The binder covered a patch of strands and adjoining loops on a carboxypeptidase-like regulatory domain-containing protein from a Chitinophagaceae bacterium. Nonpolar side chains lay along the strands, bordered by serine, threonine, asparagine and glutamine. All structures and effects on binding described here came from computation rather than experiment.

Target sequence: MRKFVLITGLLLSGYIVHAQTYYAVMVLDAKDGSPITGATIKIKSTGVILVTSQSGNAVVQASPTDSLHIQSKGYKDREISLVNQSQAISIVMVSAPKIVASKPKKKKH

Starting binder, a 75-residue minibinder: SLKQLKNIIKSFPKSERKALEKLLDKALKEIEKDPDAKKLKKRFKKILKNFKGFSPKARFFAKFILDQLLELASQ

Predicted complex (target, then binder):
Amino acid sequence: MRKFVLITGLLLSGYIVHAQTYYAVMVLDAKDGSPITGATIKIKSTGVILVTSQSGNAVVQASPTDSLHIQSKGYKDREISLVNQSQAISIVMVSAPKIVASKPKKKKH
Amino acid sequence: SLKQLKNIIKSFPKSERKALEKLLDKALKEIEKDPDAKKLKKRFKKILKNFKGFSPKARFFAKFILDQLLELASQ
């Protein structure tokens, strides 16, 4: 029996504690359900960043114990745990309030 | 890639898995017949309507597959 090869193979299999899989992710606007192009999806454990296509889609390779951090200009950041998630995920993003140094409406006398 | 999409299909129940595989195969055949993106978009809408009786997650992923393939055909 090739004991060293068996032990090495078992350790490598056991060492891959986070078996990775693929997730179909679609990123959508919460108000109208339209796809969000160019949103960034950061895989928290690795720091890998993906960008959504014109259809708001990305395929993400990650461990089912990981989290995704989604950012898009004009939207509140969102973090999603992959724990107990299906491999097909829709992520809805809420517009960030406009922080506008808008003209003060001075009516005080 | 196609490998990634086929992997995700395996995460679905057997009844939906077969339908998703057929959708992928049909979409690839339509691209092979005529890769014109505007015509493919119309044909893909018809293919997607056949998923009306499936779970919301399966219908979502069917649309995801078709969108991915349409974007590839547009390159």

The binder met this surface with two helices. From helix 1, Q4, N7, I8 and S11 lay against target residues T21 to A24, V59 and Q87. From helix 4, F60, F61 and F64 covered the strands around target A24, flanked by K57 near target S86 and by D67 and E71 near target S55. Each trial was compared with the parent, the best design up to that point.

## Trial 1: E71L

Giving the binder E71L was predicted to weaken binding greatly. In the parent, E71 on helix 4 formed hydrogen bonds with target S53 and S55, including the backbone of S55. Leucine has no side-chain group that can accept such bonds, and the variant could not be placed reliably on the target. This serine-rich edge probably needed a polar partner. The parent kept E71.

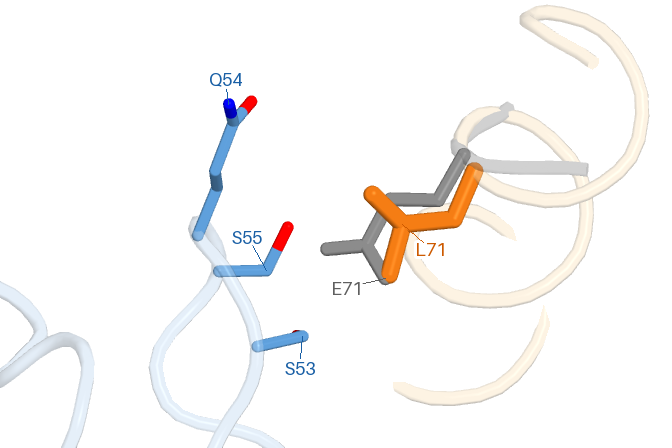
Binder E71L, overlaid on the parent's pose near target S53, Q54 and S55, with the old side chain gray, the new one orange and target residues blue. Only one of the repeated predictions is pictured each time, with dashes for its possible hydrogen bonds; only those that persist from model to model count as bonds in the text.

## Trial 2: F61M

The calculation for F61M suggested better binding. Both the phenylalanine and the methionine at this helix 4 position rested against target A24, so the contacts alone did not explain the gain. A flexible, unbranched side chain may have settled against the small alanine more easily than a rigid ring. F61M was carried forward.

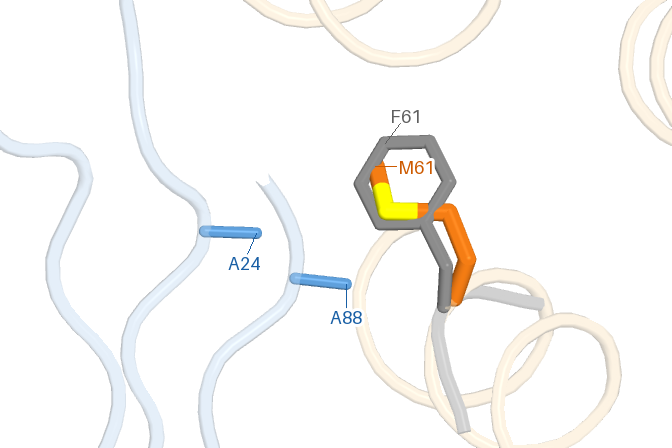
Binder F61M beside target A24 and A88.

## Trial 3: K3M

With K3M, the binder was expected to bind about equally well. Neither side chain at this helix 1 position made lasting contact with the target, which may be why removing the charge mattered little. The mutation was not kept.

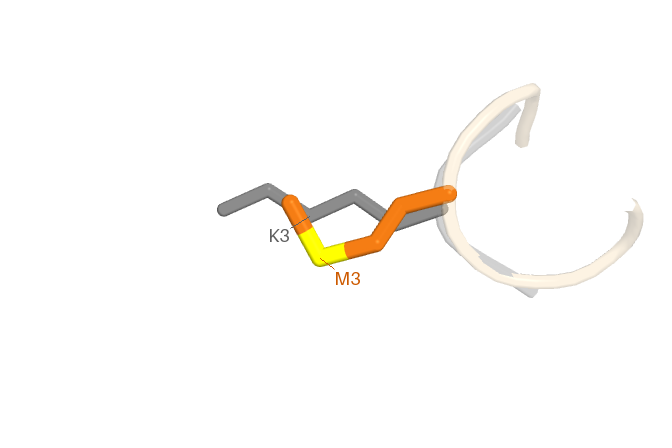
Binder K3M, with no target residue close enough to be drawn.

## Trial 4: Q68K

The modeled complex suggested that Q68K loosened binding severely. Binder Q68, on helix 4, had only grazed target N57 and V59, yet with lysine no dependable binding arrangement emerged. Such light contact did not readily account for the loss, although a longer, charged side chain may have been hard to accommodate beside the valine. Q68 stayed.

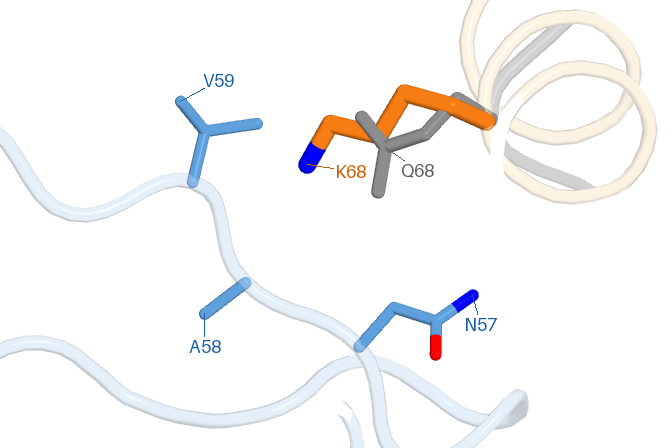
Binder Q68K, overlaid on the parent's pose near target N57, A58 and V59.

## Trial 5: I8V

I8V was classed as reducing the predicted affinity. Binder I8 reached from helix 1 to target Y22, Y23, A24 and Q87. Valine, shorter by one carbon, lost Y23 while retaining the others. The extra reach of isoleucine apparently helped fill the space along this strand, and the parent kept it.

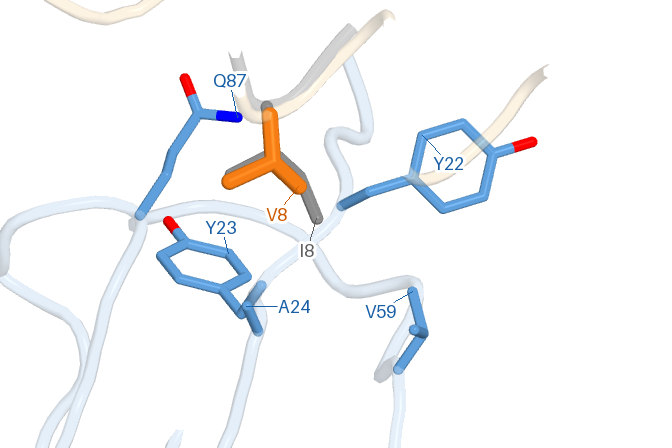
Binder I8V among target Y22, Y23, A24, V59 and Q87.

## Trial 6: F64Y

Given F64Y, the binder was predicted to bind far worse. Its F64 ring, on helix 4, lay across target A24, V25, N57, A58 and V59, and the tyrosine variant found no convincing pose. Tyrosine differs only by a hydroxyl, which needs both room and a hydrogen-bond partner. A closely fitted, largely nonpolar site may have offered neither. F64 was retained.

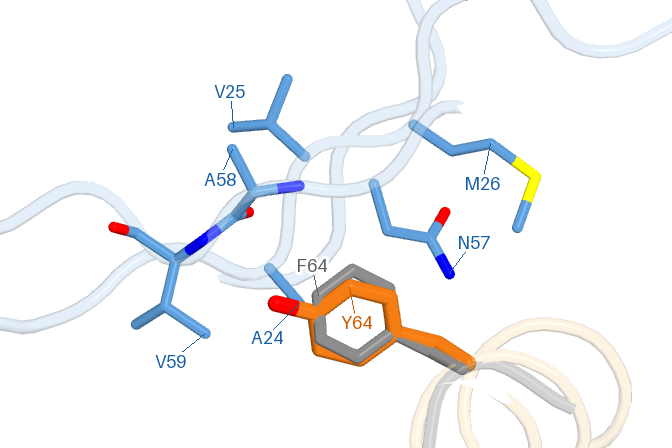
Binder F64Y, overlaid on the parent's pose near target A24, V25, M26, N57, A58 and V59.

## Trial 7: I8L, K57S, D67N and E71Y

Evaluating I8L, K57S, D67N and E71Y together suggested much poorer binding, with the binder's position left uncertain. The set altered the branching of I8 against the target's Y22 strand, shortened K57 beside target S86, neutralized D67 beside target S55 and replaced the hydrogen-bonding E71 with a bulky ring. Losing the glutamate was a plausible cause, given trial 1, but the effects could not be separated. The set was discarded.

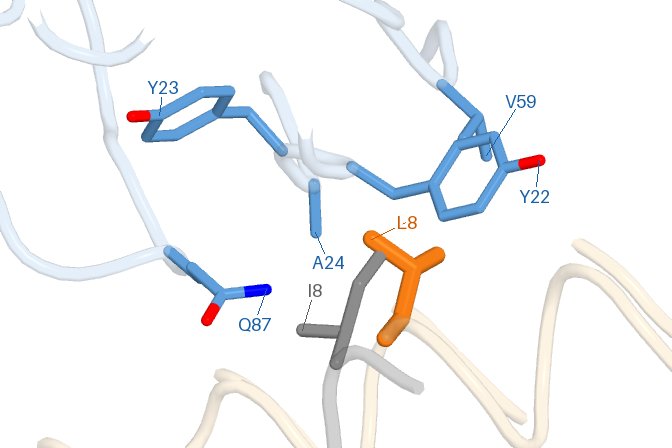
Binder I8L, overlaid on the parent's pose near target Y22, Y23, A24, V59 and Q87.

## Trial 8: F60M

With F60M in place, the binder was expected to bind better. In the parent, F60 on helix 4 touched target A24, M26, A88, I89 and S90, whereas methionine held only M26, A88 and I89. Elsewhere, however, binder F12 gained contact with target A88, and binder F64 with target M26. The slimmer side chain may have allowed its neighbors to sit closer while preserving the nonpolar packing. This variant became the parent.

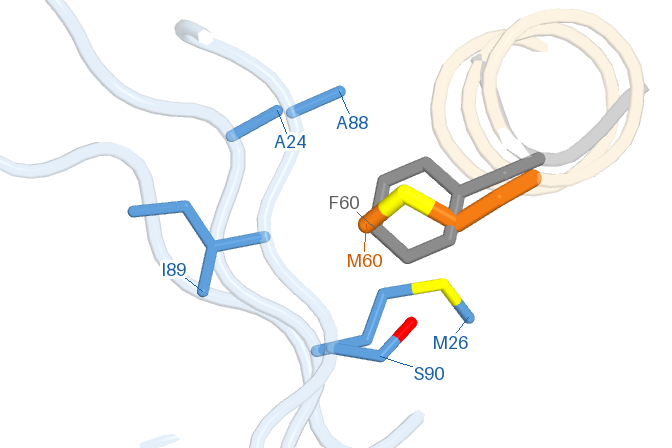
Binder F60M among target A24, M26, A88, I89 and S90.

## Trial 9: F64L

Modeling indicated that F64L loosened binding greatly. Binder F64 now spanned target A24 to M26 and N57 to V59, and substituting leucine left no well-defined complex. Leucine is hydrophobic but lacks the ring's broad, flat face. Taken with F64Y, this implied a site sensitive to size and shape, for which hydrophobicity alone was insufficient. F64 remained.

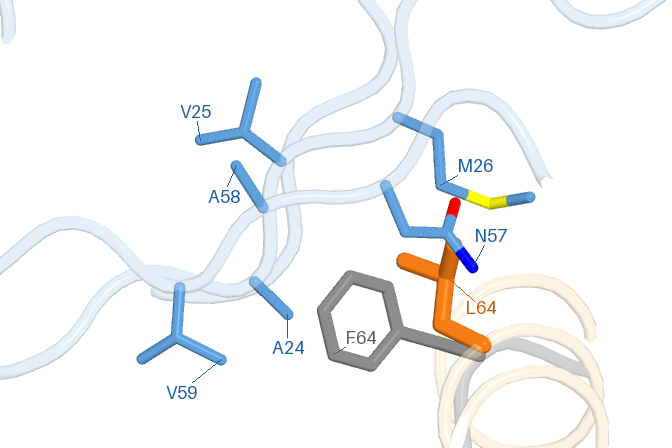
Binder F64L, overlaid on the parent's pose near target A24, V25, M26, N57, A58 and V59.

## Trial 10: F12M, K57Q, D67G and E71I

The combination of F12M, K57Q, D67G and E71I was predicted to reduce affinity sharply, and it gave no trustworthy pose. In the parent, binder F12 touched target A88, K57 touched target S86, and D67 and E71 met target S55. Isoleucine could not reproduce the glutamate's hydrogen bonds, and glycine tends to destabilize a helix. Either could have contributed, as could the other mutations. None was kept.

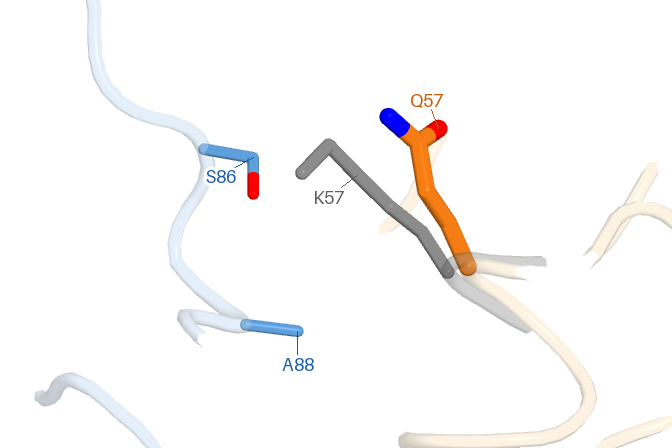
Binder K57Q, overlaid on the parent's pose near target S86 and A88.

## Trial 11: F12I

A binder carrying F12I was predicted to bind far worse. F12, in the loop after helix 1, leaned on target A88, and the isoleucine variant could not be positioned with confidence. The loss was large for so modest a contact. The ring may also have supported the binder's own packing in a way that a shorter, β-branched side chain could not. The parent kept F12.

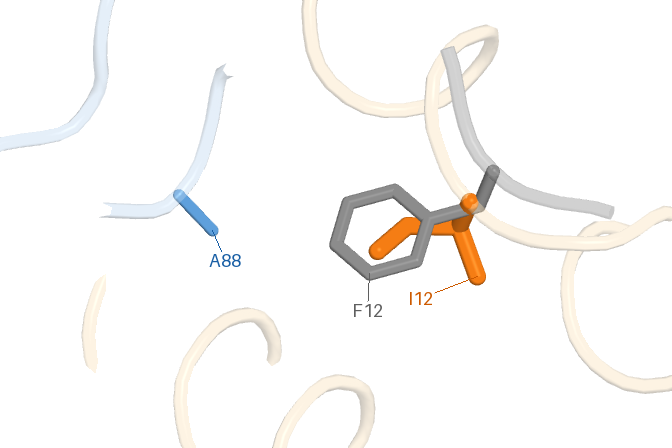
Binder F12I beside target A88.

## Trial 12: L24M

The calculation for L24M suggested essentially unchanged binding. This binder position, on helix 2, had no persistent target contact with either hydrophobic side chain. A hydrogen bond appeared between binder K57 and the backbone of target A88, but it brought no clear predicted benefit. L24M was not carried forward.

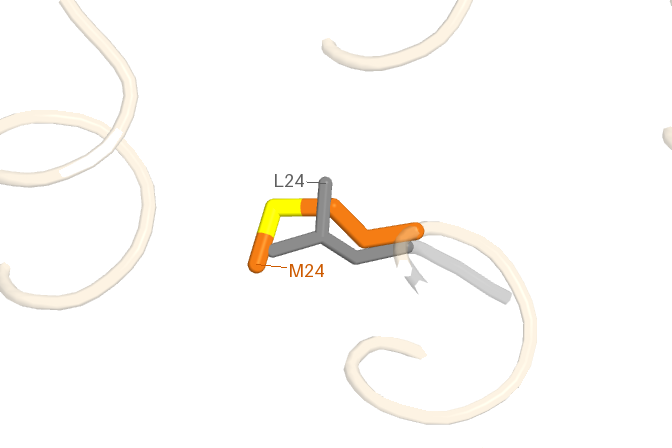
Binder L24M, with no target residue within drawing range.

## Trial 13: S1M, Q4E, K26Q and D67N

With S1M, Q4E, K26Q and D67N made together, the binder was expected to bind better. Its positions 1, at the chain's start, and 26, on helix 2, stayed clear of the target. E4 lay against target Y22 and V59 as glutamine had, and N67 against target S55 as aspartate had. The new interactions arose nearby, where binder Q68 and the backbone of binder F64 formed hydrogen bonds with target N57.

Neutralizing position 67 might have helped this stretch of helix 4 settle, but no single mutation could be credited. D67N had also been part of trial 7, so it was evidently compatible with different outcomes. All four mutations entered the parent.

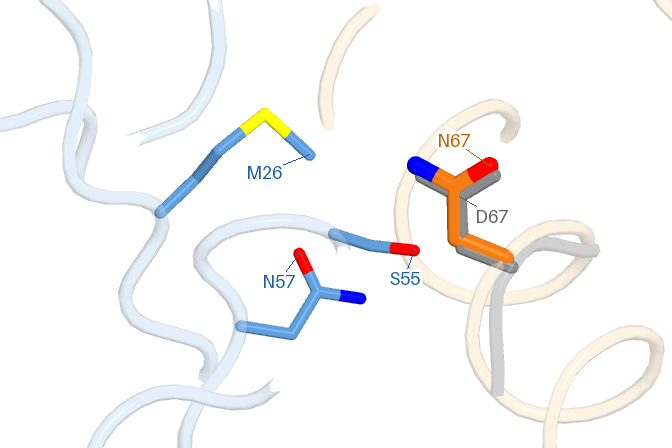
Binder D67N near target M26, S55 and N57.

## Trial 14: M60H

The modeled complex suggested that M60H weakened binding greatly. Binder M60 had nestled against target M26, A88 and I89. Histidine gave up those contacts and instead touched and hydrogen-bonded to target S90. The new bond apparently could not repay the loss of nonpolar packing, which both phenylalanine and methionine had supplied. M60 stayed.

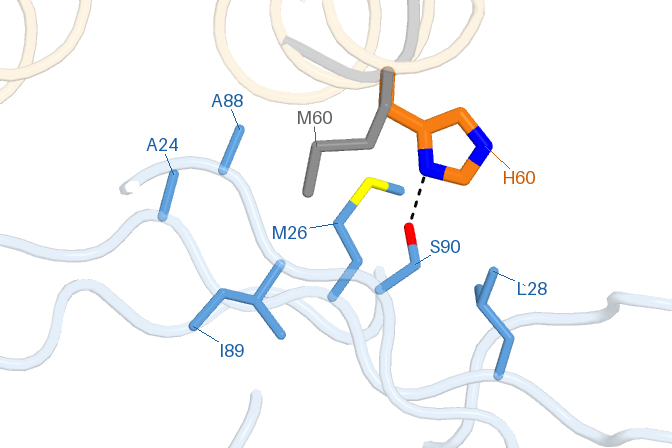
Binder M60H near target A24, M26, L28, A88, I89 and S90.

## Trial 15: L72M

L72M was classed as roughly neutral for predicted affinity. Although it directly followed E71 on the binder's helix 4, this position engaged the target with neither leucine nor methionine. Neighbors in a helix point in different directions, which probably explained the tolerance. The parent was unchanged.

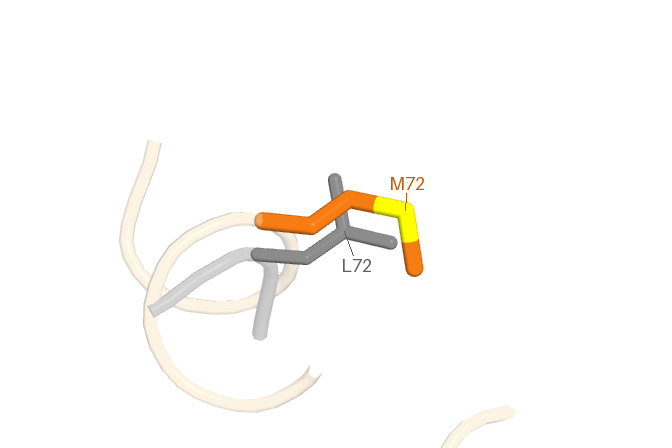
Binder L72M, with no target residue near enough to appear.

## Trial 16: I8S, S11L, K57Y and E71S

Given I8S, S11L, K57Y and E71S, the binder was predicted to bind far worse, and no reliable pose was obtained. Serine at binder position 8 removed nonpolar bulk from beside the target's Y22 strand, while leucine at 11 added it beside the polar target Q87. Tyrosine displaced a lysine that by now hydrogen-bonded to the backbone of target A88. Serine at 71, though polar, was probably too short to replace glutamate. The individual effects were unresolved, and the set was dropped.

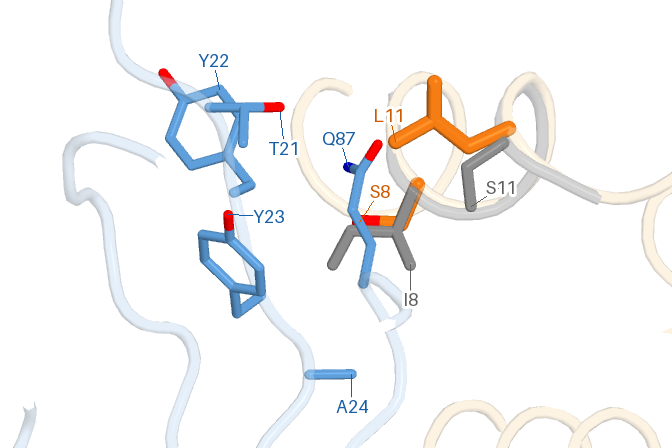
Binder I8S and S11L, overlaid on the parent's pose near target T21, Y22, Y23, A24 and Q87.

## The final design and its target

The best design came from trial 13 and carried S1M, Q4E, K26Q, F60M, F61M and D67N. It was predicted to bind far better than the starting binder, with a confidently modeled interface.

Final binder: MLKELKNIIKSFPKSERKALEKLLDQALKEIEKDPDAKKLKKRFKKILKNFKGFSPKARMMAKFILNQLLELASQ

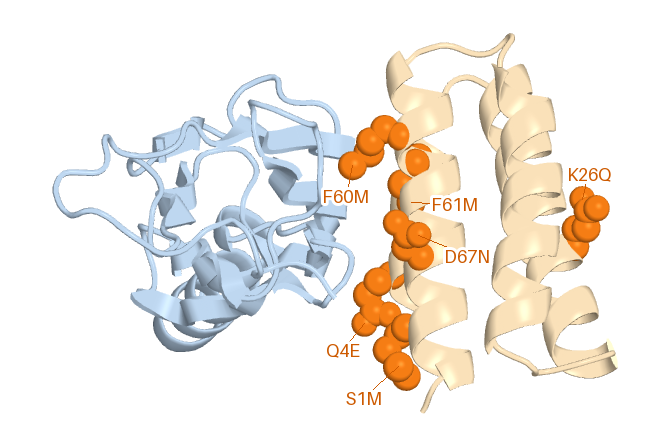
The final complex, with the target pale blue, the binder pale orange and side chains that differ from the start shown as orange spheres.

The predictions favored a closely fitted nonpolar center. On the binder, this meant phenylalanine at 64 across the target's A24 and V59 strands, isoleucine at 8 along Y22 to A24, and phenylalanine at 12 beside A88. Methionine was preferred to phenylalanine at both 60 and 61, covering target A24, M26, A88 and I89.

Around that center, the predictions favored polar partners, chiefly binder E71 for target S53 and S55 and binder Q68 for target N57. Binder N7 and K57 also made hydrogen bonds, but neither was tested alone. The changes to avoid were shortening I8, replacing F12 with isoleucine, enlarging or trimming F64, putting histidine at 60 or lysine at 68, and exchanging E71 for a hydrophobic residue. Methionine at positions 3, 24 and 72, away from the target, offered no clear predicted gain.